A nanobody against a Paenibacillus DUF1292 protein

The starting design is a nanobody that the modelling cannot place with confidence on its target, a DUF1292 domain-containing protein from Paenibacillus. All structures, and every gain, loss or tie reported here, are computed rather than measured.

Target sequence: MTEQNSSQELKEVHIQQAQMTRDENGAYLGQVVFGVDGQSSIYEITFHSKKGKEWDYSLHFAGEPRLEEEMLQMDSWIEENDDLFDYLLDAAWSKLPE

Starting nanobody: EVKLVESGGGLVQPGGSLRLSCAASGSNISGYFMGWYRQTPGKQRDLVADIDRGGVTDYGDSVKGRFTISRDNTKNTVYLQMNSLKPEDTAVYYCYGEKGFSTEYWGQGTQVTVSS

Predicted complex (target, then binder):
């Protein structure tokens, strides 16, 4: 059972891979692989948006599957913390080809 | 958390022009989806124009070709240039911003009145 610490979250999240592409219809598809201090879990978040306004995301373990509770807690953290969501999305966005 | 304050509204004759500004504070808008909506009495807010974080724009059908949305991230401001104004454009214009998964921010609105 991990204690959530919102004041430390961005410093504790480490981007390992990031990418963003835009298809011929203008839709965006992003991917970020990241780790979190204090966890052995590695996560993959994928982002999709038809025109850059509303974003869908999905969250997966990037390496060895871990406890479902960890995934649910990470998903909740992302949904409830706009700064964390934006940190991950910005990482992907920064890789968009010019 | 961002706060949005609109300005530039007023009374103008048909065929005239106005430029609305939306000054943001509390956060840099560079990561925000931004836009303008308008509302007349008894109706829902209608999209006027929006602009994504990369500068790609979209417009409501009734304003396309007459209105131009732009953003200046260094001034933390979004603009709406309104040309060839018509009485039908009379409304309260709201600045809108979206960042994060589900958080929307709205300004208080500025009145635009187009009358002969």

Residues are numbered sequentially along each chain, without an antibody numbering scheme. Each trial makes one substitution in the parent sequence, meaning the best design so far, and is compared with it.

Trial 1 is D58R, in CDR2, and it is expected to weaken the complex with the target. The substitution turns a short acidic side chain into a long basic one. Neither version has a reliable placement, so contacts cannot explain the loss. The parent sequence keeps D58.

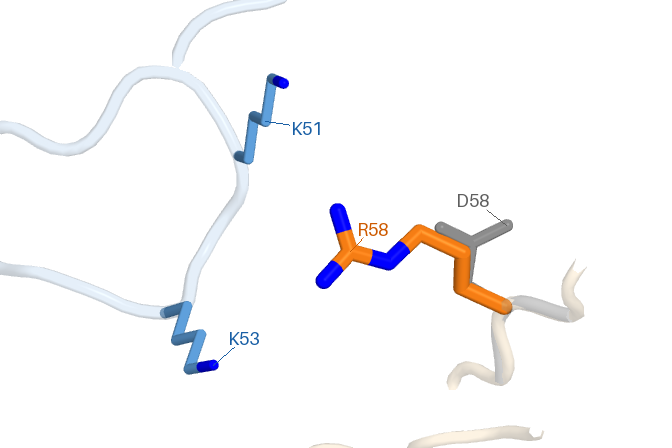
D58R near target K51 and K53, with the old binder laid onto the new pose, the old side chain gray, the new one orange and target residues blue. Each close-up shows one of several predicted models, with close polar atoms joined by dashes; only those that persist from model to model count as bonds in the text.

In trial 2, the CDR3 variant F101S should bind more tightly than the parent sequence. The nanobody now settles into a defined position, where S101 rests against target D82 and hydrogen-bonds to target D86, partly through its backbone. A small residue may fit beside this acidic helix more easily than a rigid aromatic ring. F101S is carried forward.

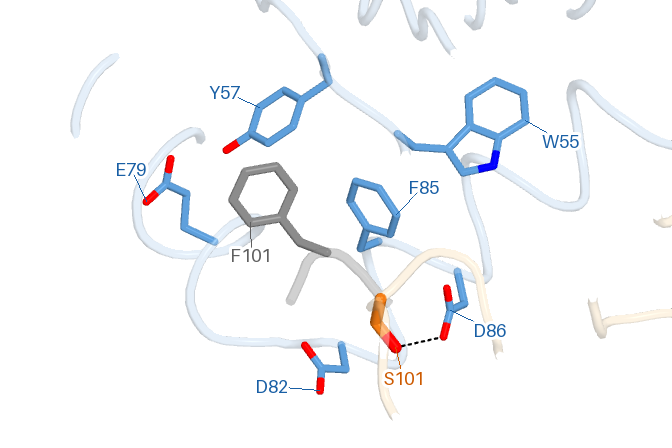
F101S with target W55, D82, F85 and D86 among the residues around it.

Here is the call for trial 3, D52N in CDR2: predicted binding is up. D52 lies against target Y28 and hydrogen-bonds to it. N52 keeps that bond and adds one to the backbone of target K51, while binder F33 comes into contact with K51. Unlike a carboxylate, an amide can donate hydrogen bonds, which may account for the gain. D52N joins the parent sequence.

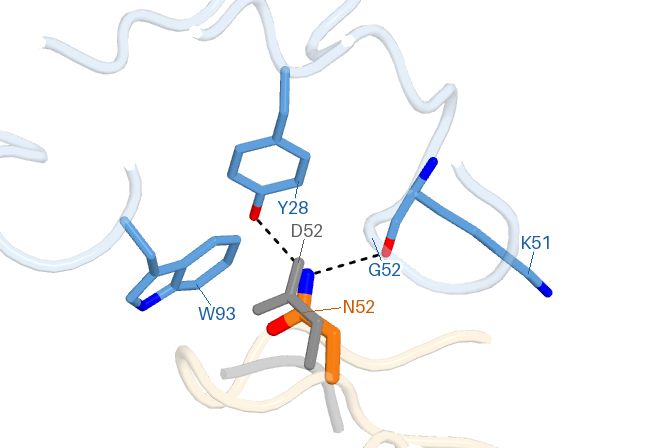
D52N with target Y28, K51, G52 and W93.

Trial 4, D58W, is expected to weaken the complex greatly. In the parent sequence, D58 of CDR2 forms a salt bridge with target K51. Tryptophan cannot pair with that charge, and the variant has no dependable pose. Since arginine also fared worse here, the position appears to want an acid. D58 stays.

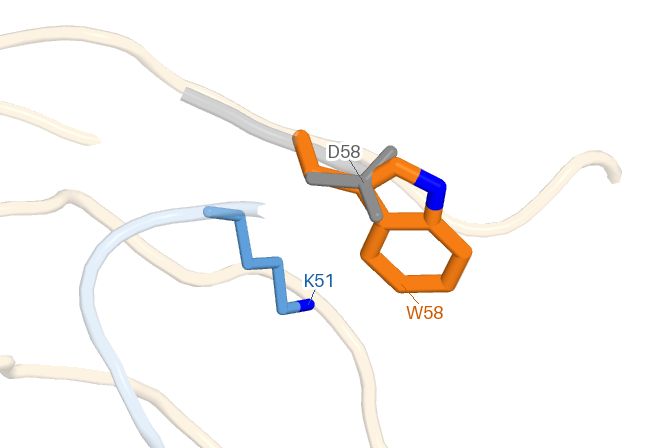
D58W near target K51, with the variant laid onto the earlier design's pose.

The S101L variant of trial 5 should bind about as well as the parent sequence. Leucine gives up serine's contacts with target D82 and D86 and nestles against target Y57, E79 and F85. Nearby, binder G100 makes a backbone hydrogen bond to D86 and binder K99 pairs with target D83, while binder R53 reaches target L89. The new contacts seem to offset the old, and S101 is retained.

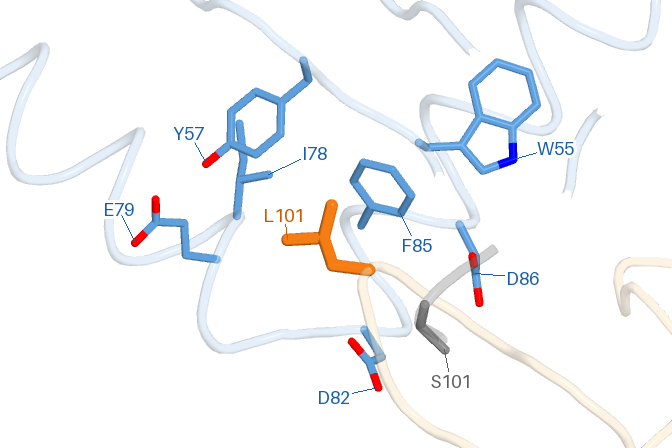
S101L with target Y57, E79, D82, F85 and D86 among its neighbours.

For trial 6, E98Y in CDR3, the predicted call is flat. E98 lies against target K53, and tyrosine extends the contact to target E54. Binder G100 gains a backbone hydrogen bond to target D86, and binder S101 trades packing against target D82 for a hydrogen bond to it and contact with target F85. These changes bring no clear benefit, so the tyrosine is not kept.

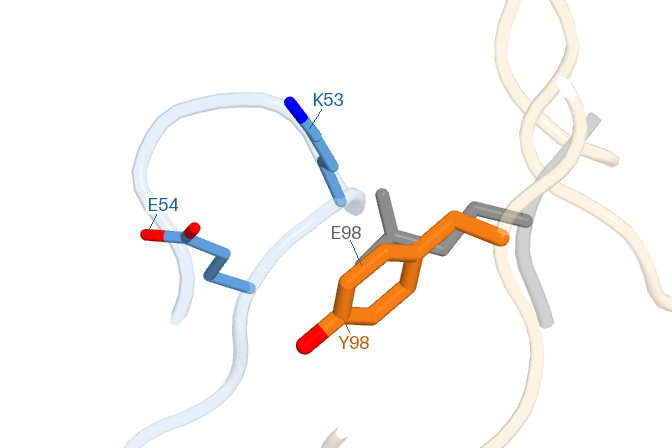
E98Y beside target K53 and E54.

Trial 7, N28T in CDR1, is expected to leave the complex essentially unchanged. Neither asparagine nor threonine makes a lasting contact with the target, which fits a position outside the interface. The parent sequence stands.

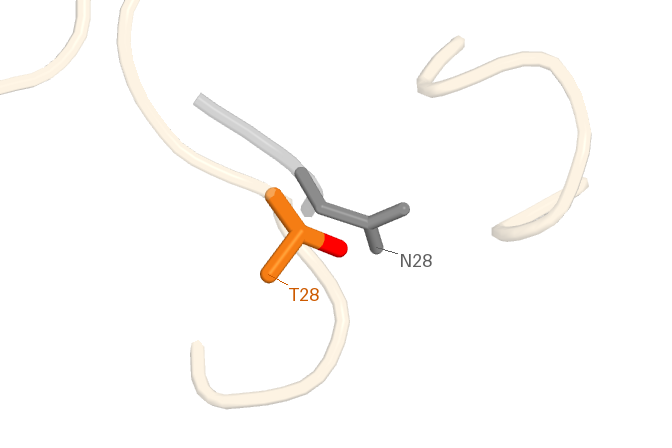
N28T, with no target residue close enough to be drawn.

In trial 8, the CDR3 variant Y96R should bind far less tightly than the parent sequence. Y96 rests against target K53, whereas arginine finds no stable partner. Binder D50 and F33 lose hold of target K51, and binder E98 leaves K53. New contacts from binder G100, S101 and T103 to the acidic helix do not compensate. A positive charge facing this lysine-rich loop is the likely problem, and Y96 stays.

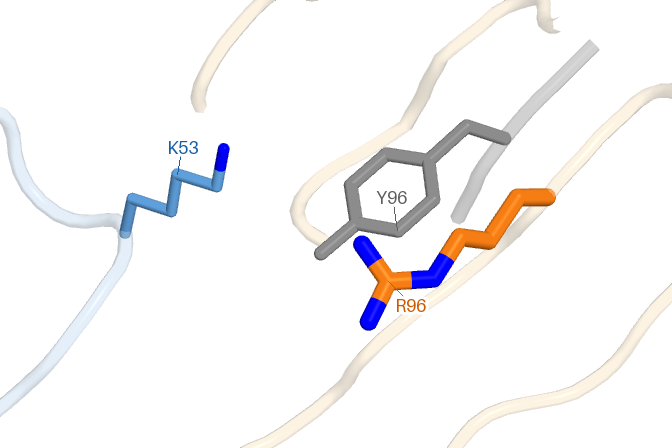
Y96R near target K53.

The call for trial 9, D50W in CDR2, is that predicted binding is sharply down. The salt bridge from D50 to target K51 disappears, and tryptophan leans on target K53 instead. The pose shifts, and binder F33 also loses K51. Both the missing charge and the added bulk could contribute. D50 is retained.

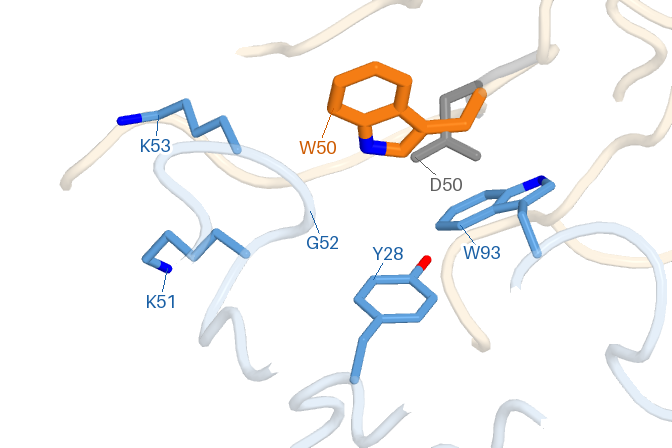
D50W near target K51, G52 and K53, with the old binder laid onto the new pose.

Trial 10, Y96L, is expected to leave the strength of the complex about the same. Leucine only grazes target K53, where tyrosine makes fuller contact, but binder E98 and E104 now form salt bridges with that lysine. These may make up for the lost ring. Set beside Y96R, this suggests that charge matters more than aromaticity here. The substitution is not adopted.

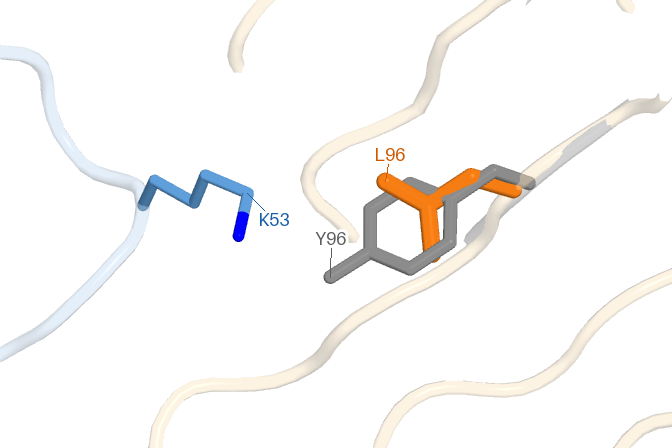
Y96L near target K53.

The K99S variant of trial 11, in CDR3, should match the parent sequence in binding. K99 lies along target D86, while the shorter serine just brushes target K53. Binder S101 picks up a hydrogen bond to target D82 and contact with target F85. The lysine appears dispensable in this background, but removing it gains nothing, so it stays.

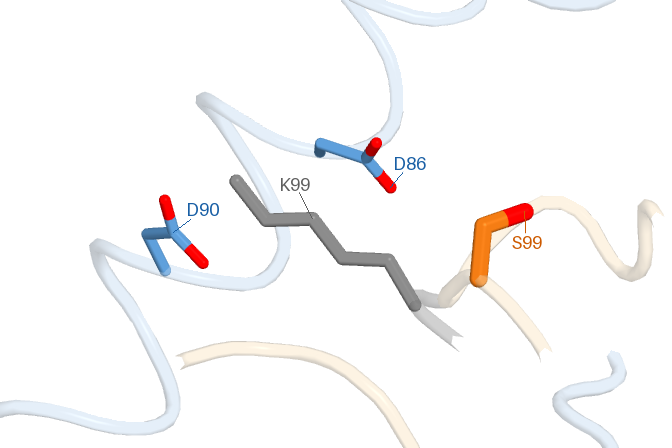
K99S with target D86 and D90.

For trial 12, R53Y in CDR2, the prediction is that binding is far down. Binder R53 forms a salt bridge with target D90 and lies against target W93. With tyrosine, the nanobody can no longer be reliably positioned. Arginine probably suits the spot because it offers both a positive charge for the acid and a flat surface for the tryptophan, and tyrosine lacks the charge. R53 remains.

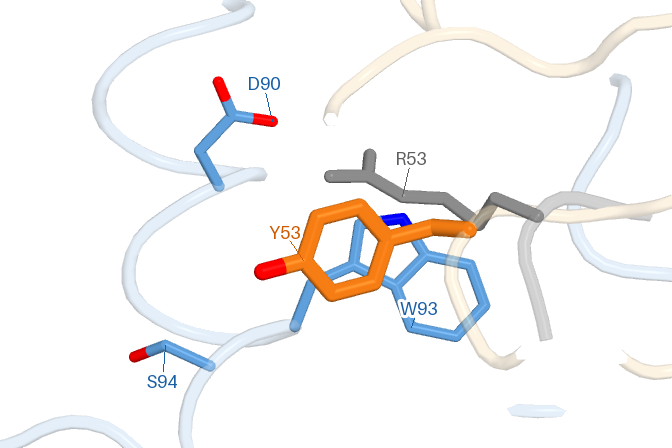
R53Y with target D90, W93 and S94.

Trial 13, E98I, is expected to strengthen the complex. Glutamate rests against target K53 and isoleucine touches it only lightly, so the contacts do not explain the gain. Removing an acid near target E54 cannot be the whole story, since E98Y does that too and only ties. The compact, branched shape of isoleucine may suit the CDR3 loop. E98I is carried forward.

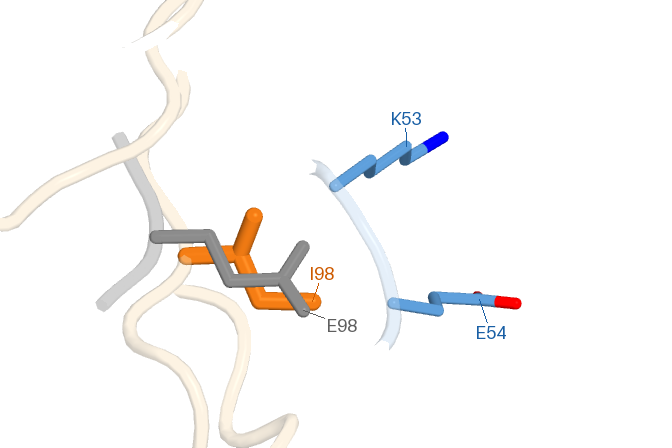
E98I beside target K53 and E54.

In trial 14, the Y96F variant should bind about as tightly as the parent sequence. Both rings sit against target K53, so the tyrosine hydroxyl seems to add little. This agrees with the tolerance for uncharged leucine at the same position. Y96 is kept.

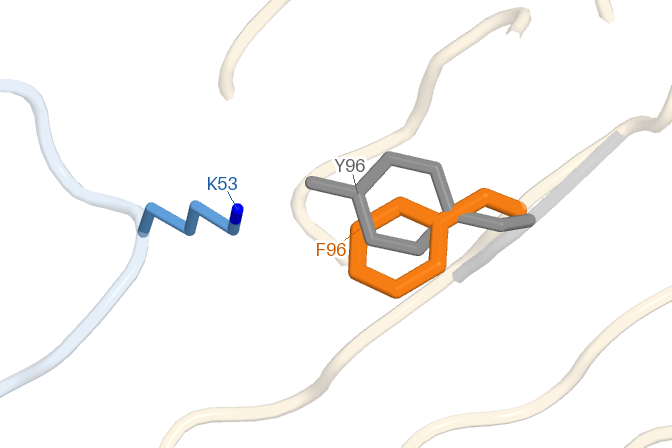
Y96F near target K53.

Here is the call for trial 15, S101A: predicted binding is up. In the current parent sequence, S101 rests against target D82. Alanine sits against target F85, and its backbone hydrogen-bonds to the backbone of target W55. Binder K99 moves from its salt bridge with target D86 to one with D83, also touching D82, and binder R53 reaches target L89. A methyl group may give nonpolar contact while letting the backbones approach, where leucine only ties with serine and phenylalanine does worse. S101A enters the parent sequence.

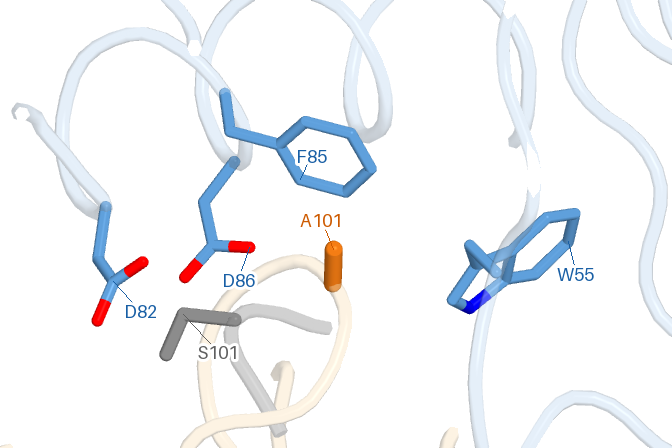
S101A with target W55, D82, F85 and D86.

Trial 16, F33I in CDR1, is expected to weaken the complex severely. F33 spreads across target K51, G52 and K53, and with isoleucine the model finds no trustworthy placement. A broad, flat ring probably covers this glycine-centred loop in a way that a branched side chain cannot. F33 stays.

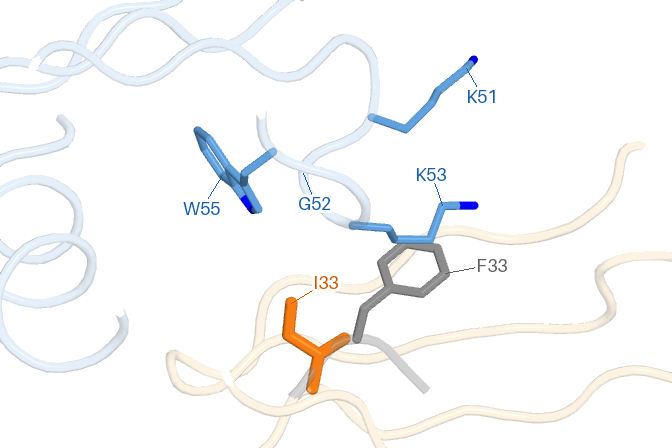
F33I with target K51, G52, K53 and W55.

The best design overall is D52N+E98I+F101A, with position 101 changed by way of serine. It is predicted to bind far better than the starting design, and its interface is modelled with confidence.

Final nanobody: EVKLVESGGGLVQPGGSLRLSCAASGSNISGYFMGWYRQTPGKQRDLVADINRGGVTDYGDSVKGRFTISRDNTKNTVYLQMNSLKPEDTAVYYCYGIKGASTEYWGQGTQVTVSS

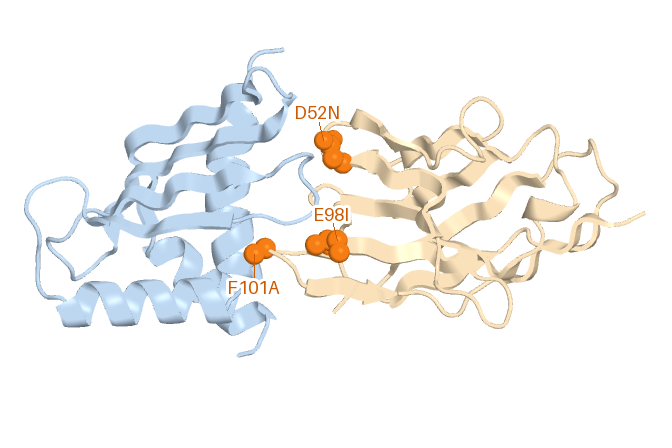
The whole final complex, with the target pale blue, the binder pale orange and the side chains that differ from the start as orange spheres.

The predictions favor a binder that holds both the target's K51–W55 loop and its helical surface from D82 to W93. At the loop, they favor acids at binder positions 50 and 58 to pair with target K51, a flat aromatic ring at 33, and an amide at 52 that bonds to target Y28 and the K51 backbone. Beside target K53, binder position 96 accepts tyrosine, phenylalanine or leucine, and isoleucine does best of the residues tried at 98.

On the helical side, they favor arginine at binder position 53, against target L89, D90 and W93, and a small nonpolar residue at 101, against target F85 and the W55 backbone. Binder K99, the G100 backbone and T103 engage target D83, D86 and D82 respectively, although K99 appears replaceable. Binder S102 touches target E54, and binder E104 sits close to that same acid, a possible repulsion that remains untested.

The predictions disfavor arginine at binder positions 58 and 96 near the target's lysines, tryptophan in place of either acid that holds K51, phenylalanine at 101, and the loss of the ring at 33 or the arginine at 53.